Biochemist: A tyrosine sits on a strand in the middle of this site, on a transmembrane protein from Armatimonadota. What do we expect from a small helical binder there?

The target sequence: MGFRCVLKGRGGIVKSDSLERRRVNGWMVYSLVTTTLFLAGVLVQNVLTQPGRQEGIAASERVLRLAGQRDFEGIAASSAPAVVEFMQQRDEKWGKVVKYSFEDSLVQIGGSPAQVWWRVWRERKNVRETFYCINDRVVQAFVSWPEAEQK

The starting binder: SEEEIEEILKQLRQLLFNAFMLAKPGDKEAENIFEEMMNILQALKNLKDIEENKAKAEEYMEKMKNHPAYGLYYDEFRELYDELVEEVEEEAAQ

Here is the predicted structure of the unmutated complex.
């Protein structure tokens, strides 16, 4: 009935049933192969991006740690000038970094660039901060969301 | 206003990052464009050396236009950049 509409009328009834089973078997094999290749591709991508994810996370964590110590010279040694400026401005406006928690990261397959999101508790404000990293350097930082409580 | 400048700047940063994500791994030109343009945009936001940074921005936007990854976003980037400059110059005139 529905399975054989396209090939009806060609003839070869017994062979037609055999061919239908082969197409179903071939579809099952094709599906298994494509699913396996997809899963292998996902696994390879995860393995290839994991070092770069950790590198970007570590670079941005180091900046947050140094900001909590108010060590802006330490930040400047490994970060772009814009990052130092951002950290100084936020320190003046909201106080030093007290606590931080990793939220997410997005990394190119080659390990760089990376975008890293942190929840950052400063003495007077709690915001989500975004960091752009090239390898082990932070090259830009900013507040991720409109600041409803900025003063 | 500073709020308008910051909003345009956020969009410009996201365009740069999205384009950079499409570059070949290890593309040093893409790294240079990203880092330098980020510095230029930050300096413009701070109203620092506006004419000098506008000139640098034009240089790097030409590099973006000719780059296979950044070029895909060039027209949108240029439009937002021109808006940023208008707001920056208006702010500086006050």
């Amino acid at each position: 009935m529905g399975f054989r509409c396209v090939l009806k009328g060609r003839g070869g009834i017994v062979k037609s049933d055999s061919l239908e089973r082969r197409r179903v078997n071939g579809w099952m094999v094709y599906s298994l192969v494509t699913t396996t290749l997809f899963l292998a591709g996902v696994l390879v991508q995860n393995v290839l991006t994991q070092p770069g994810r950790q590198e970007g996370i570590a670079a941005s964590e180091r900046v947050l740690r140094l900001a909590g110590q108010r060590d802006f010279e330490g930040i400047a040694a490994s970060s772009a000038p814009a990052v130092v400026e951002f950290m100084q401005q936020r320190d003046e406006k909201w106080g030093k970094v007290v606590k931080y928690s990793f939220e997410d990261s997005l990394v190119q397959i080659g390990g760089s660039p990376a975008q890293v999101w942190w929840r950052v508790w400063r003495e007077r404000k709690n915001v989500r901060e975004t960091f752009y990293c090239i390898n082990d350097r932070v090259v830009q930082a900013f507040v991720s969301w409109p600041e409803a409580e900025q003063k | 206003s500073e709020e308008e400048i910051e909003e345009i700047l956020k969009q410009l940063r996201q365009l740069l990052f999205n384009a950079f994500m499409l570059a070949k791994p290890g593309d040093k030109e893409a790294e240079n464009i990203f880092e330098e343009m980020m510095n230029i945009l930050q300096a413009l936001k701070n109203l620092k050396d506006i004419e000098e940074n506008k000139a640098k921005a034009e240089e790097y936007m030409e590099k973006m236009k000719n780059h296979p990854a950044y070029g895909l976003y060039y027209d949108e980037f240029r439009e937002l950049y021109d808006e940023l400059v208008e707001e920056v110059e208006e702010e500086a005139a006050q």

Structural biologist: Every structure and binding effect we discuss is computed, not measured. The tyrosine is the target's Y132, and the binder's first and second helices lie against it and its neighbors.

Biochemist: The first design is F20N/E31M. Binder F20 rests on target P113 and I134, and binder E31 also meets I134. What happens?

Structural biologist: Predicted binding is far weaker, with no reliable placement of the binder. Replacing a ring with a small polar amide may uncover a hydrophobic patch, though the substitutions aren't separated here.

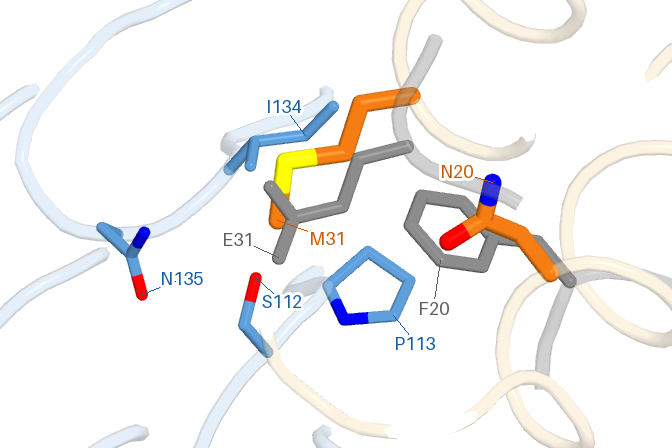
F20N/E31M near target P113 and I134, with old side chains gray, new ones orange and target residues blue. Here and below, any dashes link polar atoms that lie close in one sampled model; the text goes by what most predictions agree on, which may be fewer bonds.

Biochemist: What about M38L/E86K? Binder M38 lies against target Y132 and Q140, while binder E86 makes no lasting contact.

Structural biologist: Predicted affinity is higher, and this becomes the current lead. L38 keeps Y132, K86 stays clear, and binder Q42 gains a hydrogen bond to target Q140. The less flexible leucine may seat better, but the charge reversal could also contribute.

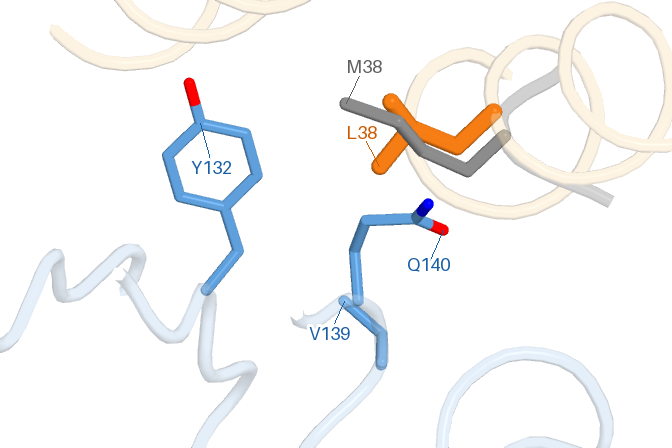
M38L beside target Y132, V139 and Q140.

Biochemist: Next is E3K/M21V. Binder E3 has no steady partner; M21 covers target L106, V107, Q108 and P113, with a backbone hydrogen bond to Q108.

Structural biologist: It is predicted to bind more weakly. K3 reaches target E149, but V21 retains only Q108, hydrogen bond included. Valine is probably too short to span the patch.

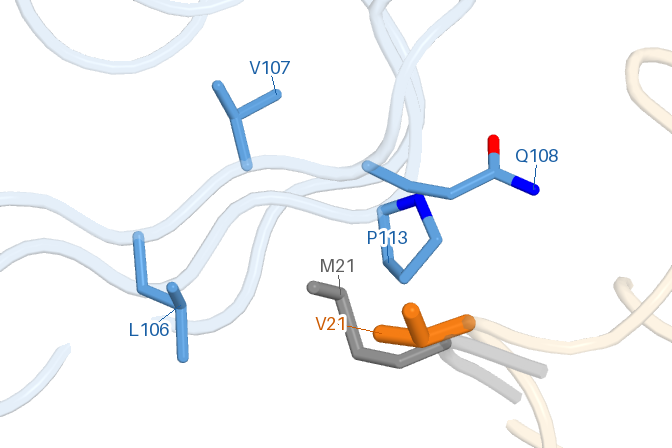
M21V with target L106, V107, Q108 and P113.

Biochemist: And E3S/E31D, changing the unengaged binder E3 and shortening the acid on target I134?

Structural biologist: Predicted binding is essentially unchanged, so the current lead stays. S3 finds no partner and D31 still meets I134, suggesting that the acid's length matters little.

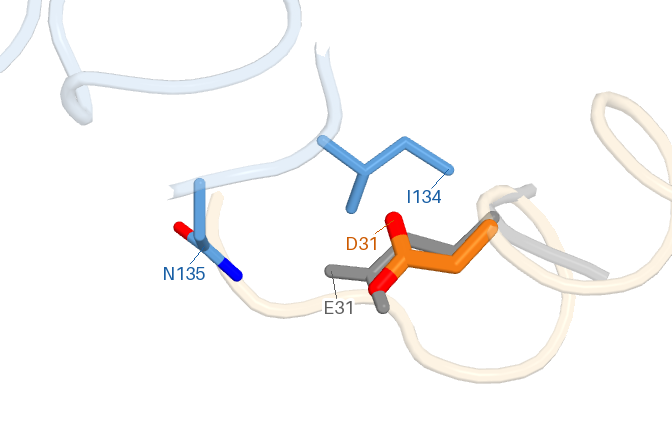
E31D near target I134 and N135.

Biochemist: How does A23L/F34L fare? Binder A23, in a loop, has a backbone hydrogen bond to target Q108, and F34 sits on target Y132, I134 and V139.

Structural biologist: The calculation strongly disfavors it and gives no trustworthy complex. Leucine might underfill the ring's space at 34 or crowd the loop at 23.

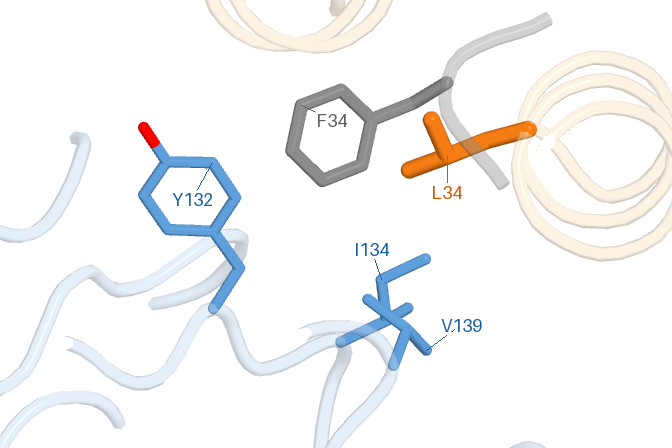
F34L among target Y132, I134 and V139.

Biochemist: Take Q42H alone. That binder glutamine hydrogen-bonds to target Q140.

Structural biologist: It is predicted to strengthen binding and is carried forward. H42 lies against target P81, A82 and E85, and binder K45 gains a salt bridge to E85, although binder M21 loses its backbone hydrogen bond. The ring plausibly offers a broader packing surface than the amide.

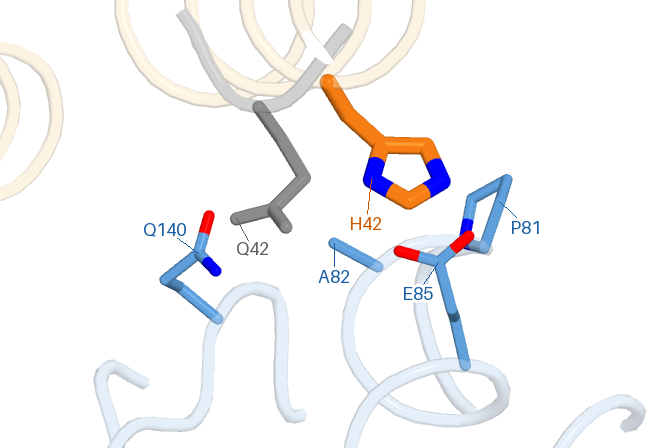
Q42H with target P81, A82, E85 and Q140.

Biochemist: What of F20M? The binder's ring now touches target S112, P113 and I134.

Structural biologist: Predicted affinity is lower. M20 keeps P113 and makes a backbone hydrogen bond to target Q108, but S112, I134 and the K45 salt bridge are lost. In this setting, a slender chain seems to cover less than the ring.

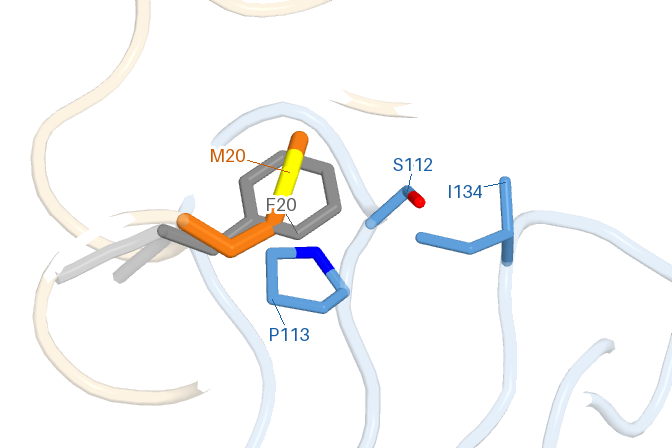
F20M beside target S112, P113 and I134.

Biochemist: Now E7Q/K10H/F20M/N46D. Binder E7 is unengaged, K10 grazes target W145, F20 has those same partners, and N46 hydrogen-bonds to target E85.

Structural biologist: This design is favored by the calculation and becomes the current lead. The binder shifts: Q7 and H10 both settle against W145, M20 touches only P113, and D46 has no steady partner. Packing on the tryptophan may outweigh the loss from F20M seen on its own, but no single substitution can take the credit.

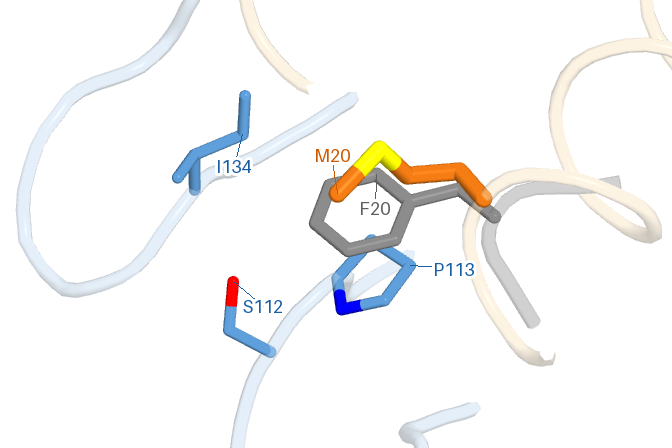
F20M, as part of the combined design, near target S112, P113 and I134.

Biochemist: Then R13S/E35W? Binder R13 lies on target Y132 and F142, while E35 forms a salt bridge with target R137 and touches V139.

Structural biologist: Predicted binding is much weaker. The binder moves, S13 keeps only Y132, and W35 meets target A80 and V139 without the salt bridge. Losing both reach and charge pairing probably hurts, in unknown shares.

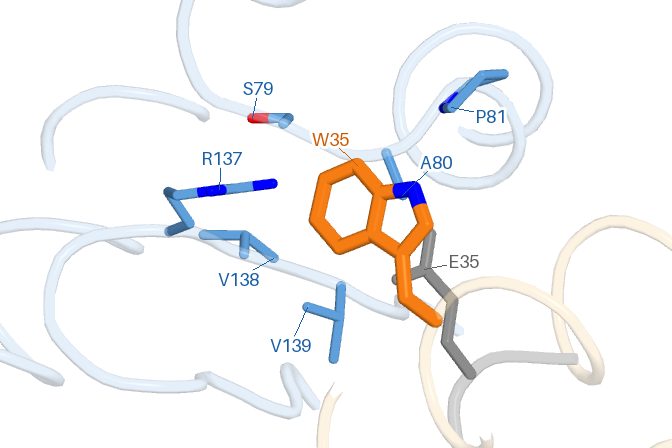
E35W near target A80, R137 and V139.

Biochemist: Consider E2Q/E6Y/R13Y/F17V. Binder E2 brushes target K151, E6 meets A148, and R13 lies on Y132 and F142. Binder F17 nestles among target L106, P113, A114, Q115 and Y132.

Structural biologist: Predicted affinity is far lower, and no dependable arrangement emerges. I suspect valine leaves a hollow where F17 sat, but the other substitutions cloud that reading.

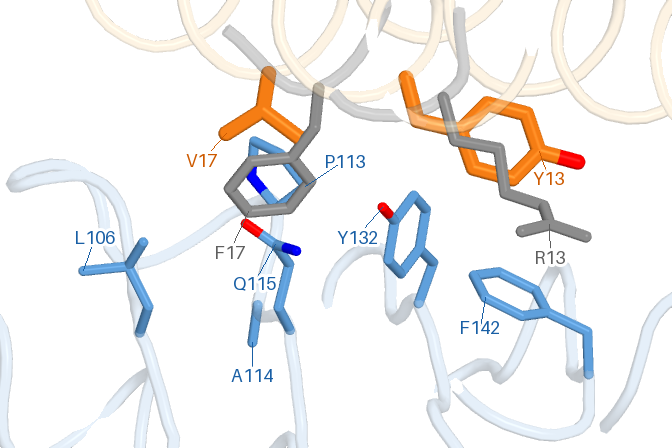
F17V and R13Y with target L106, P113, Q115, Y132 and F142.

Biochemist: R13W/F17H/L38T/H42S changes binder R13 and F17 again, along with L38, on target Y132 and Q140, and H42, now on Q140 and F142. The result?

Structural biologist: It is predicted to bind far more weakly. In a shifted pose, W13 meets target Q140 and F142, while H17 touches Y132 and hydrogen-bonds to Q140. T38 keeps only Q140, S42 skims target A82 and E85, and binder D46 comes near the like-charged E85. Smaller, more polar side chains at 17 and 38 likely undo the hydrophobic packing.

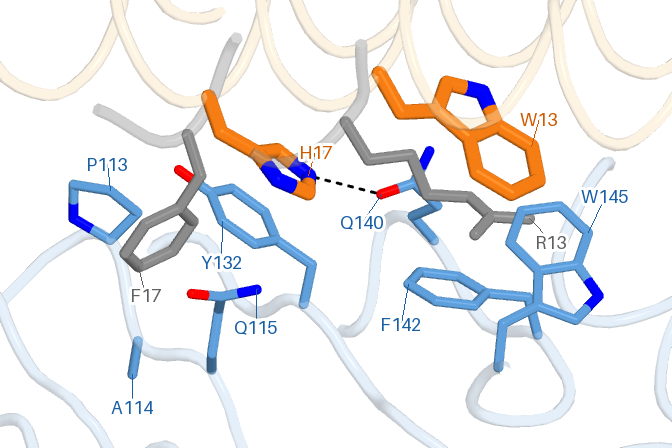
F17H and R13W near target P113, Y132, Q140 and F142.

Biochemist: What does R13M do alone, where the binder's arginine spans target Y132 and F142?

Structural biologist: It is predicted to weaken binding. M13 touches both rings still, so the contacts don't explain it. Arginine's flat, positive tip may interact with aromatic faces in a way methionine cannot.

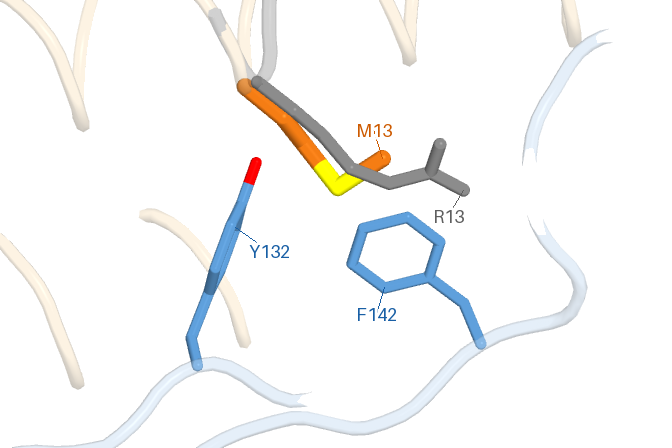
R13M beside target Y132 and F142.

Biochemist: And E31M by itself, at the binder's contact with target I134?

Structural biologist: The calculation disfavors it. M31 stays on I134, but binder H42 loses target Q140 and F142, while H10 picks up F142 and A148. Since aspartate was tolerated earlier, this position may prefer an acid despite its hydrophobic neighbor.

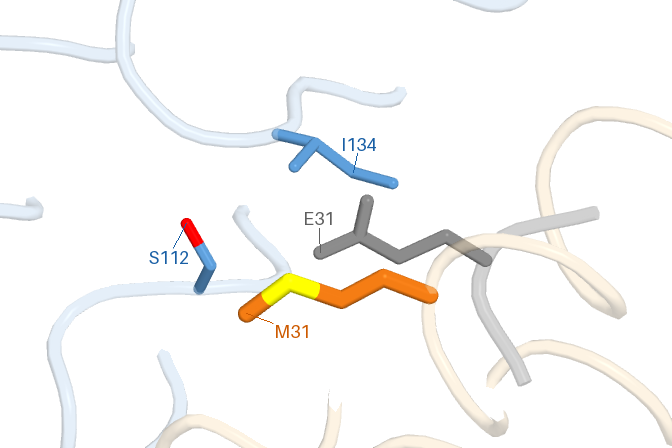
E31M near target S112 and I134.

Biochemist: How about E3R/M20L/F34Y/E35M? Binder E3 now touches target E149, M20 meets P113, F34 sits on Y132 and V139, and E35 pairs with R137 beside V139.

Structural biologist: Predicted binding is much weaker, and the binder's position is uncertain. Methionine cannot form the salt bridge, and tyrosine may push a hydroxyl into a hydrophobic contact, but neither effect is isolated.

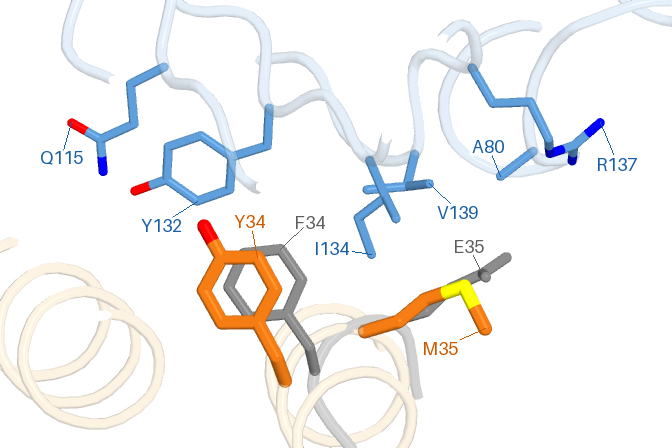
F34Y and E35M with target Y132, I134, R137 and V139.

Biochemist: What comes of E3M/E6S, with binder E3 on target E149 and E6 on A148?

Structural biologist: Predicted affinity stays about level, so neither substitution is kept. M3 only grazes E149, and S6 now touches it. This edge of the interface appears tolerant.

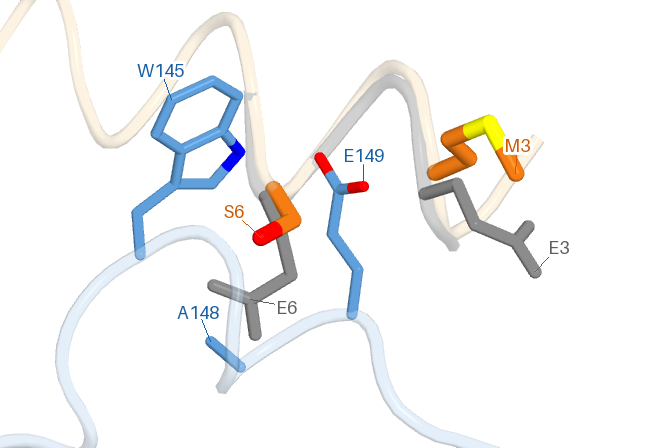
E6S and E3M near target W145, A148 and E149.

Biochemist: Which design is best overall?

Structural biologist: The one carrying E7Q/K10H/F20M/M38L/Q42H/N46D/E86K. Its predicted binding is far stronger than the starting binder's, and its interface is modelled with confidence.

Its sequence: SEEEIEQILHQLRQLLFNAMMLAKPGDKEAENIFEEMLNILHALKDLKDIEENKAKAEEYMEKMKNHPAYGLYYDEFRELYDELVKEVEEEAAQ

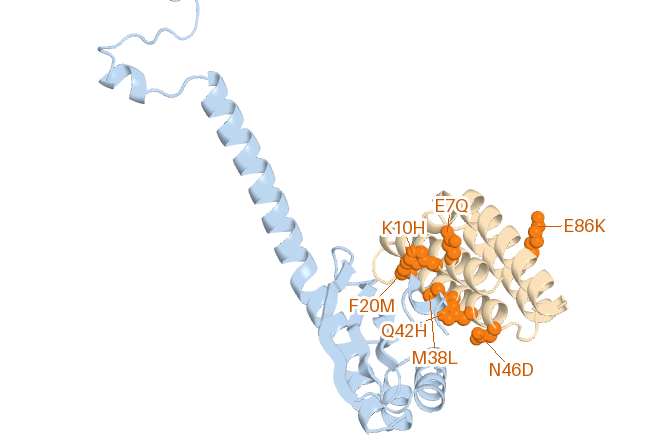
The whole final complex, with the target pale blue, the binder pale orange and side chains that differ from the start as orange spheres.

Biochemist: So what does this target want from a binder?

Structural biologist: The predictions favor hydrophobic packing around target Y132 and P113, from binder F17, F34 and L38, with a long M21 beside them. They favor arginine at 13 against target Y132 and F142, histidine at 42, and an acid at 31. Binder E35 pairs with target R137, and Q7 and H10 cover target W145, though these, like the hydrophobic residues, change only in combinations.

Position 20 depends on context: methionine alone is disfavored relative to phenylalanine, yet appears in the best design. Positions 3 and 6 tolerate some variety. The predictions argue against shrinking the central hydrophobic side chains or making them polar, and against removing the charges at 13, 31 or 35.